Review of a minibinder against a Candidatus Kentron phospholipid transport protein

Target, the phospholipid transport system transporter-binding protein from an unclassified Candidatus Kentron: MTETVANADLRAAGQGKFSLSGELTFASVPYLWRKGKYPFPDADRVALDLGEVTHSDSAGLALMLEWLRQSRIRSAALEFRNVPKQMLSLARTAGIDSLLRPSEPRINHPPMRKS

Starting binder, 65 residues: LKVKFDPNDAPWERYAKAFEIAKQTKGDPKLKRKYARLYQKTYPGSPLDEIVAKAFGLPPSALYQ

Co-folded model of the target and the binder:
Amino acid sequence: MTETVANADLRAAGQGKFSLSGELTFASVPYLWRKGKYPFPDADRVALDLGEVTHSDSAGLALMLEWLRQSRIRSAALEFRNVPKQMLSLARTAGIDSLLRPSEPRINHPPMRKS
Amino acid sequence: LKVKFDPNDAPWERYAKAFEIAKQTKGDPKLKRKYARLYQKTYPGSPLDEIVAKAFGLPPSALYQ
Repeated sequence: MTETVANADLRAAGQGKFSLSGELTFASVPYLWRKGKYPFPDADRVALDLGEVTHSDSAGLALMLEWLRQSRIRSAALEFRNVPKQMLSLARTAGIDSLLRPSEPRINHPPMRKS
Repeated sequence: LKVKFDPNDAPWERYAKAFEIAKQTKGDPKLKRKYARLYQKTYPGSPLDEIVAKAFGLPPSALYQ
């Protein structure tokens, strides 16, 4: 197998922290998906560090957002850390960059201010 | 466009294709709506959610219509 196929890895980093590395693409995401459709423990807080992700396409974004959906169904707070600028730019083009940004503090019940 | 929806697509594949369409239809809201309707027709057992609505530039409620 060459480094151009299935070259992504998810590692536990302790204390509810995880690290994802490599390329998140149509070539690698199916591999990650088959290893575990939601690979995080049943915990109320999970931090996923994306700082070692070198490249992503729409498949990578899709996997991150599917994991986010799963965490919300489970009432878990999945937070993305160190999102590469390339991923944020791609997410912005797809209209979903707000879903990848670090969690904002929930200081109050901030309704839409109708502005 | 090079994106083809397949009824057998896995959940992440459906999102990935929606994100590609969003990228390729930037600045063309009529074409975005055309593909949003095609998405709904292709995946009737998977109701559109906020993620797909954001990708197509629509409020979530618009996709249930």

The site on the target is mostly helical. Phe26, Val29, Pro30 and Trp33 form one side, and Ser58, Ala59, Leu61, Ala62 and Leu65 the middle. Thr93, Ala94, Gly95, Ile96 and Leu99 form the other side, while Glu66, Arg69 and Arg72 supply a charged edge. The binder meets this surface with its first helix, a later loop and its third helix.

Every structure and outcome here comes from structure prediction, and no binding has been measured. Each mutant is made from, and compared with, the best design so far, called the incumbent.

Mutant 1. Trp12Ile replaces a tryptophan in the binder's first helix that rests against target Phe26, Val29, Pro30, Trp33, Ala59 and Ala62. The mutant scores far below the incumbent, and the prediction cannot place it reliably. Isoleucine is hydrophobic too, but probably too small to span the surface that the indole ring covers.

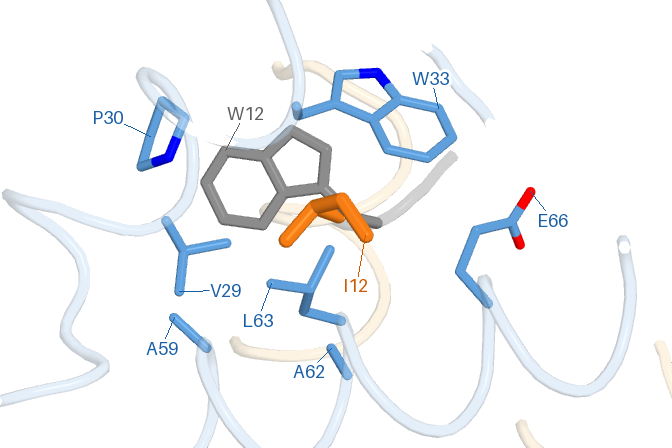
Trp12Ile beside target Val29, Pro30, Trp33 and Ala59, with the old side chain gray, the new one orange and target residues blue. Dashes in these pictures mark polar contacts in a single prediction; only those that persist from model to model count as bonds in the text.

Mutant 2. Lys54Pro changes a residue of the binder's third helix that lies against target Ile96 and Leu99. It scores above the incumbent and takes its place. The proline touches target Gly95 and Ile96, and binder Ala55 gains a backbone-to-backbone hydrogen bond with target Ala94, although binder Lys23 loses contact with target Thr93. Proline's restricted backbone may hold its neighbor in position for that bond.

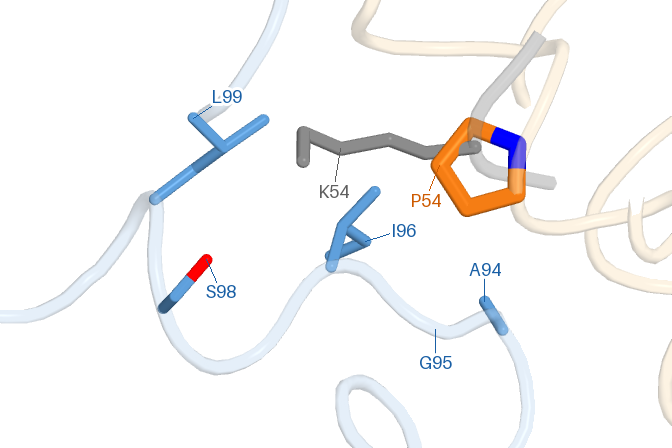
Lys54Pro near target Ala94, Gly95, Ile96 and Leu99.

Mutant 3. Pro11Phe, Phe19Tyr and Pro54Leu come together. Binder Pro11 grazes target Glu66 and Arg69, Phe19 sits among target Leu61, Ala62, Leu65, Ala94 and Ile96, and Pro54 meets target Gly95 and Ile96. The combination scores far below the incumbent, with no dependable binding arrangement. A tyrosine hydroxyl could be costly in that nonpolar patch, but either proline replacement might also be responsible.

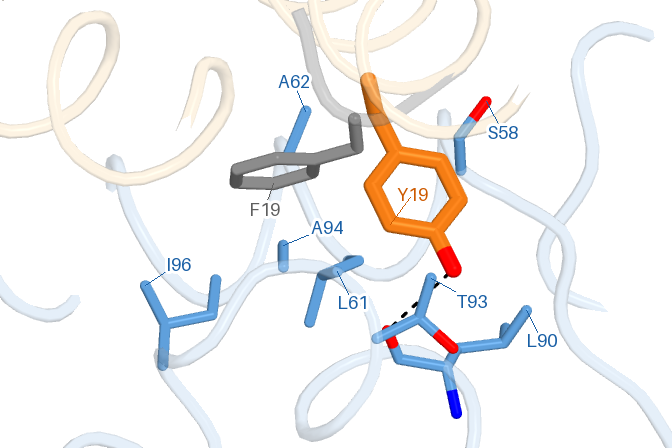
Phe19Tyr among target Leu61, Ala62, Ala94 and Ile96.

Mutant 4. Tyr15Phe, Ala16Arg and Phe19Gln alter the binder's first helix. Tyr15 touches target Ala62 and Glu66 and hydrogen-bonds to Arg69, Ala16 faces target Phe26, Ser58 and Ala59, and Phe19 occupies the nonpolar patch. The result scores far below the incumbent. The binder shifts, and its Phe15 takes over much of the patch, while Gln19 hydrogen-bonds to the backbone of target Ala94. Binder Arg16 finds no lasting partner and Glu20 leaves target Ser58. The new ring apparently cannot make up for the combined losses.

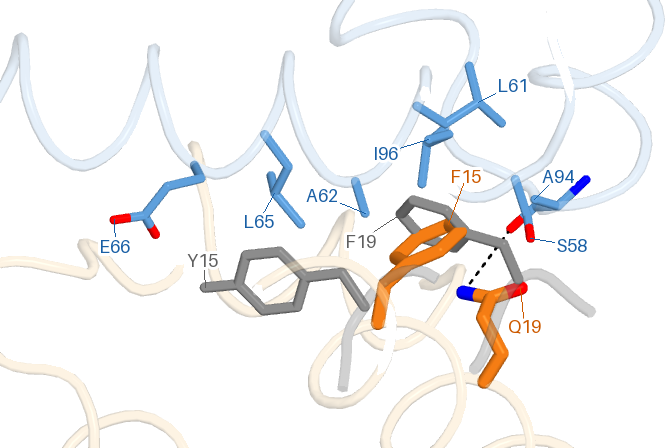
Tyr15Phe and Phe19Gln with target Leu61, Ala62, Leu65, Ala94 and Ile96.

Mutant 5. Ala22Glu lengthens a binder side chain that touches target Ala94. This scores well below the incumbent. The glutamate contacts target Thr93 as well as Ala94, and binder Trp12 picks up target Ala62, so the contacts alone do not explain the drop. One possibility is that the carboxylate is partly shielded from water with no positive partner.

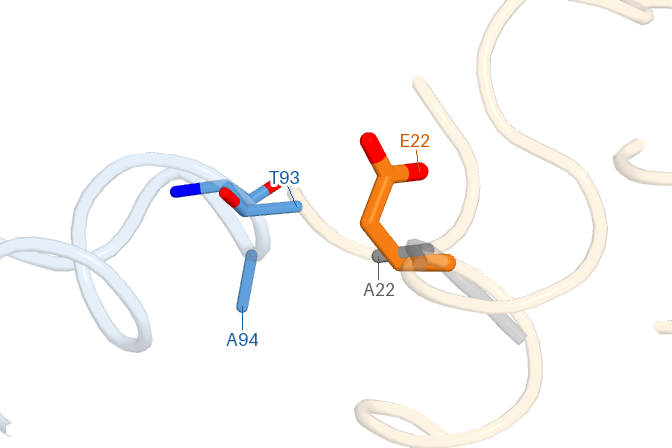
Ala22Glu next to target Thr93 and Ala94.

Mutant 6. Ala16Ser adds a hydroxyl to the binder methyl group facing target Phe26, Ser58 and Ala59. Small as the change is, the mutant scores far below the incumbent. Serine keeps target Phe26 and Ser58 but loses Ala59, and extra contacts at binder Trp12, Lys23 and Ile51 do not compensate. The hydroxyl may be poorly satisfied in this space, and serine also favors a helix less than alanine does.

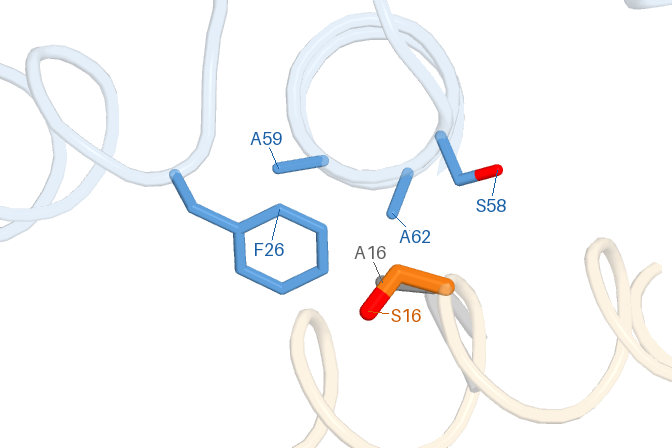
Ala16Ser facing target Phe26, Ser58 and Ala59.

Mutant 7. Pro54Ile exchanges the binder proline lying against target Gly95 and Ile96 for a branched hydrophobic residue. It scores far below the incumbent. Isoleucine touches the same target residues, and the first helix even gains contacts, but the backbone hydrogen bond from binder Ala55 to target Ala94 disappears. This suggests that proline contributes through backbone shape more than through nonpolar surface.

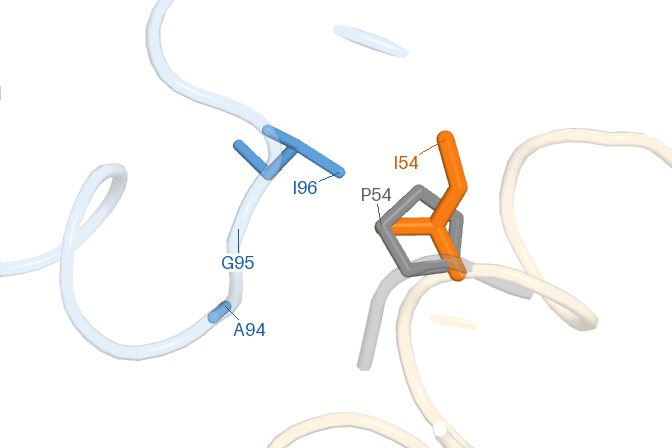
Pro54Ile beside target Ala94, Gly95 and Ile96.

Mutant 8. Trp12Met puts a flexible side chain in place of the binder ring, which in this incumbent touches target Val29, Pro30, Trp33, Ala59 and Glu66. The mutant scores far below the incumbent and its position is uncertain. Methionine offers length, but seemingly cannot stand in for a broad, rigid face.

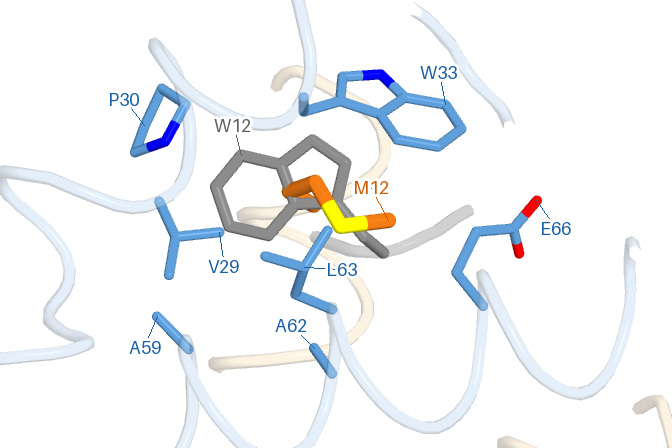
Trp12Met with target Val29, Pro30, Trp33, Ala59 and Glu66.

Mutant 9. Ala16Arg, now alone, places a long cation where the binder meets target Phe26, Ser58 and Ala59. On its own it scores far below the incumbent. Arginine keeps these neighbors, and binder Pro11 and Trp12 gain contacts. However, binder Glu20 no longer rests against target Ser58, and the bond between binder Ala55 and target Ala94 is lost. Accommodating the bulk probably disturbs the fit across the interface.

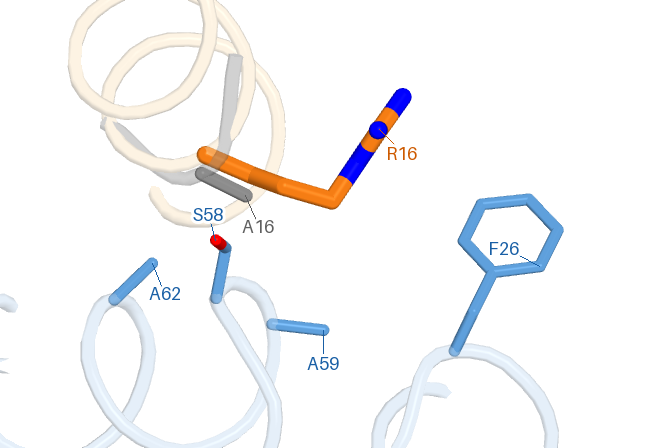
Ala16Arg against target Phe26, Ser58, Ala59 and Ala62.

Mutant 10. Ala55Tyr enlarges the binder residue whose backbone hydrogen-bonds to target Ala94. It scores far below the incumbent, and no trustworthy pose emerges. Where main chains approach this closely, there is likely little room for an aromatic ring.

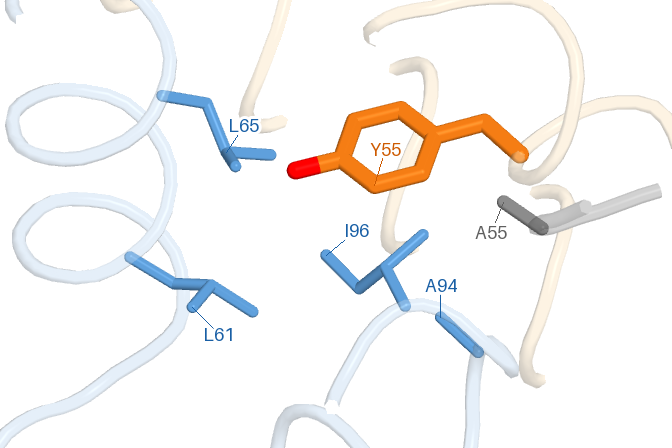
Ala55Tyr near target Leu61, Leu65, Ala94 and Ile96.

Mutant 11. Phe19His, Glu50Asp and Pro54Glu are combined. Binder Phe19 fills the nonpolar patch, Glu50 in the loop forms a salt bridge with target Arg72, and Pro54 touches target Gly95 and Ile96. Together they score far below the incumbent, leaving the docking unresolved. A more polar ring, a shorter acid and the loss of proline could each contribute, and their effects cannot be separated.

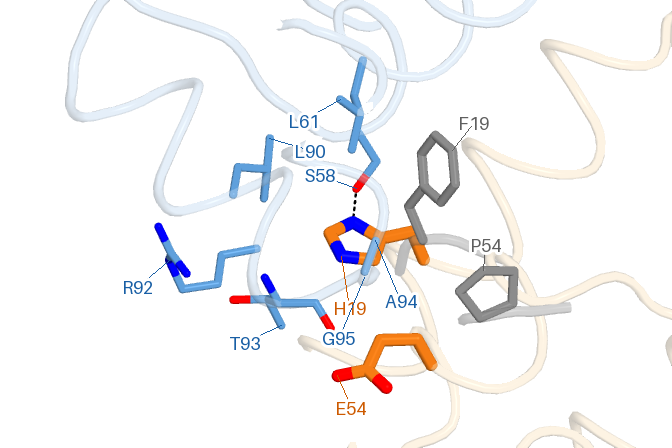
Phe19His and Pro54Glu with target Leu61, Thr93, Ala94 and Gly95.

Mutant 12. Trp12Lys, Glu50Asp and Ala55Val change the binder's ring beside target Pro30 and Trp33, its salt bridge to target Arg72, and the residue bonded to target Ala94. This mutant scores far below the incumbent and cannot be placed with confidence. Given the single replacements at position 12, losing tryptophan may be enough, though the other changes are not isolated.

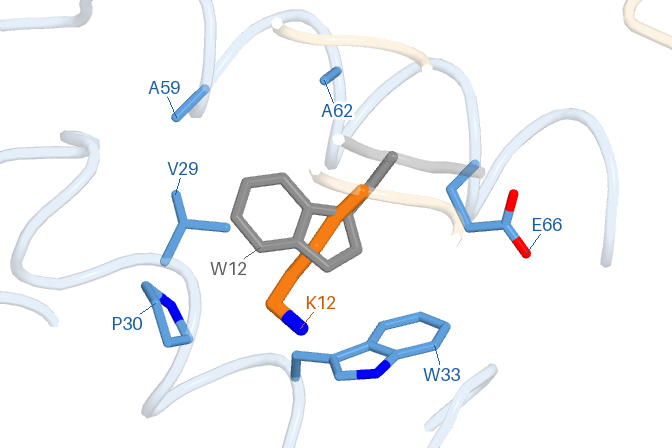
Trp12Lys near target Val29, Pro30, Trp33 and Glu66.

Mutant 13. Glu20Val removes a binder side chain that rests against target Ser58 and hydrogen-bonds to it. The mutant scores about level with the incumbent, which stays. Valine only brushes the serine, while binder Lys23 reaches target Thr93 and binder Ile51 reaches target Arg69. The hydrogen bond appears dispensable, perhaps because water can replace it or the new contacts offset it.

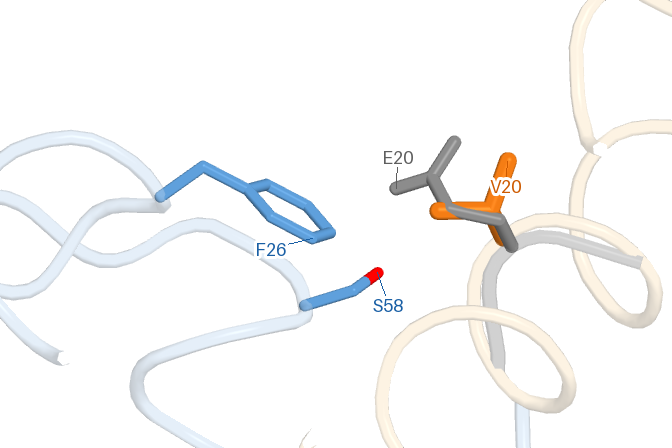
Glu20Val beside target Phe26 and Ser58.

Mutant 14. Ala16Glu brings an acid to the binder position facing target Phe26, Ser58 and Ala59. It scores far below the incumbent, without a credible pose. Since serine and arginine also fare badly, the likely problem is size and polarity, whatever the sign of the charge.

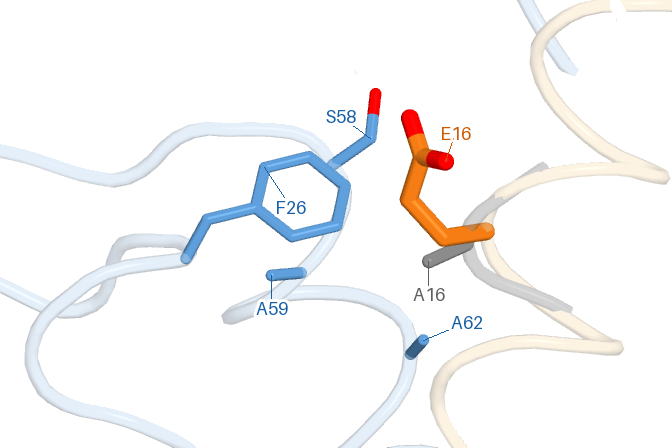
Ala16Glu facing target Phe26, Ser58 and Ala59.

Mutant 15. Trp12Ala cuts the binder ring that touches target Val29, Pro30, Trp33, Ala59 and Glu66 back to a methyl group. Far below the incumbent is where it scores, and the prediction leaves its placement in doubt. Alanine should neither clash nor disrupt the helix, so the missing ring is the probable cause.

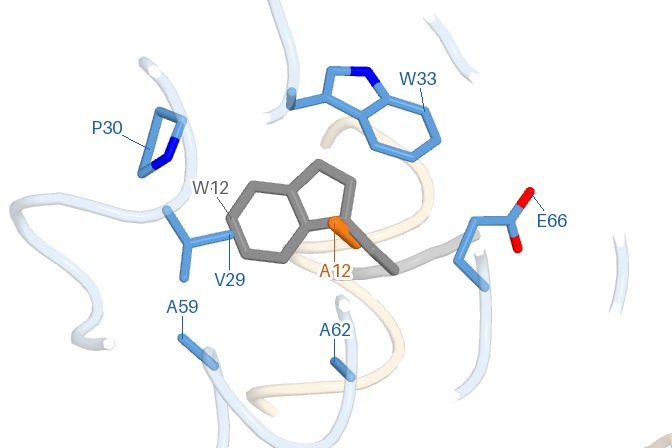
Trp12Ala with target Val29, Pro30, Trp33 and Ala59.

Mutant 16. Tyr15His, Ala16Asn and Glu50Arg are made together. Binder Tyr15 contacts target Ala62, Glu66 and Arg69, Ala16 faces target Phe26, Ser58 and Ala59, and Glu50 pairs with target Arg72. The mutant scores below the incumbent. The binder moves, with His15 hydrogen-bonding to target Ser58 and the Ala59 backbone, and Asn16 keeping only target Phe26. Binder Arg50 touches target Ile96 and bonds to the Ala94 backbone. Meanwhile binder Trp12 loses target Val29 and Ala59, and binder Phe19 trades target Leu61 for Phe26. The new polar bonds seem not to repay the displaced aromatic rings.

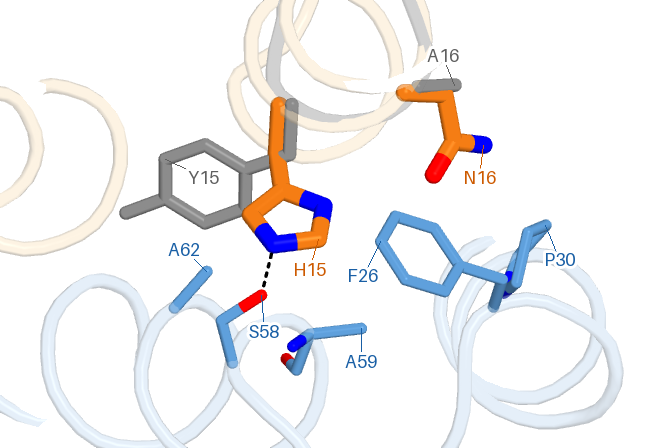
Tyr15His and Ala16Asn near target Phe26, Ser58, Ala59 and Ala62, with the old binder laid onto the new pose.

Mutant 17. Trp12Lys, Phe19Gln and Pro54Lys replace the binder residues that meet target Trp33, the patch around target Leu61, and target Gly95, respectively. The set scores far below the incumbent and yields no reliable complex. Flexible polar side chains presumably suit these largely nonpolar surfaces poorly, though no one replacement can be singled out.

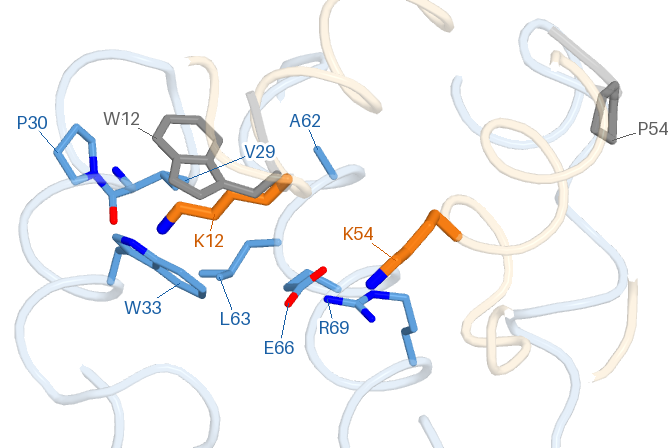
Trp12Lys and Pro54Lys, with the mutant laid onto the earlier design's pose and target Val29, Pro30, Trp33 and Glu66 drawn.

Mutant 18. Phe5Leu, Tyr15Leu and Glu50Tyr are combined. Binder Phe5 has no consistent target contact, Tyr15 touches target Ala62 and Glu66 and hydrogen-bonds to Arg69, and Glu50 pairs with target Arg72. The mutant scores above the incumbent and succeeds it. Binder Leu5 stays off the interface, Leu15 contacts target Ala62, Leu65 and Glu66, and Tyr50 lies against target Arg72 and Leu99. Target Arg69 now forms a salt bridge with binder Asp49 and touches binder Ile51, while binder Pro11 reaches target Trp33. Wider nonpolar coverage and the new ion pair plausibly help, but the credit belongs to the set.

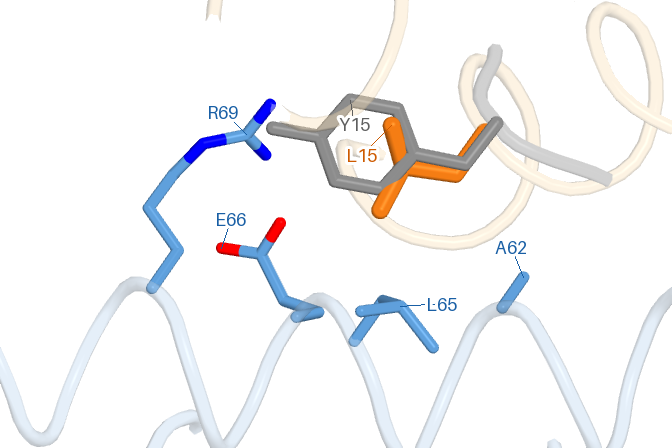
Tyr15Leu among target Ala62, Leu65, Glu66 and Arg69.

Mutant 18 is the best design overall. It carries Phe5Leu, Tyr15Leu, Glu50Tyr and Lys54Pro, scores far above the starting binder, and has a confidently predicted interface.

Final binder: LKVKLDPNDAPWERLAKAFEIAKQTKGDPKLKRKYARLYQKTYPGSPLDYIVAPAFGLPPSALYQ

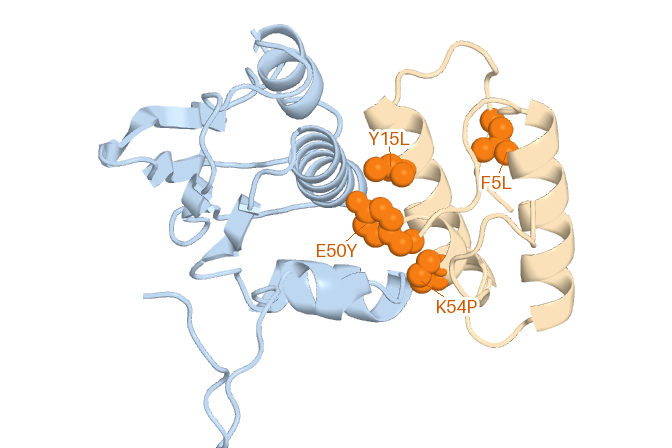
The whole final complex, with the target pale blue, the binder pale orange and side chains that differ from the start as orange spheres.

For this target, the predictions favor a helix presenting large nonpolar groups with small residues beside them. Binder position 12 wants tryptophan against target Val29, Pro30 and Trp33, and neither isoleucine, methionine nor alanine substitutes. Phenylalanine at binder position 19 covers target Leu61, Ala62, Leu65, Ala94 and Ile96, though its replacements were tested only in combinations. Alanine is preferred at binder positions 16, 22 and 55, and proline at 54 appears to support the backbone hydrogen bond to target Ala94.

There is more freedom toward the edges. Binder position 20 tolerates valine, and leucine at 15 and tyrosine at 50 are favored as part of a set, in which binder Asp49 pairs with target Arg69. The predictions argue against shrinking Trp12, removing Pro54, adding polarity or charge at 16, placing an acid at 22 or putting a large ring at 55. Extra contacts alone are a poor guide, since several mutants gain them and still score below the incumbent.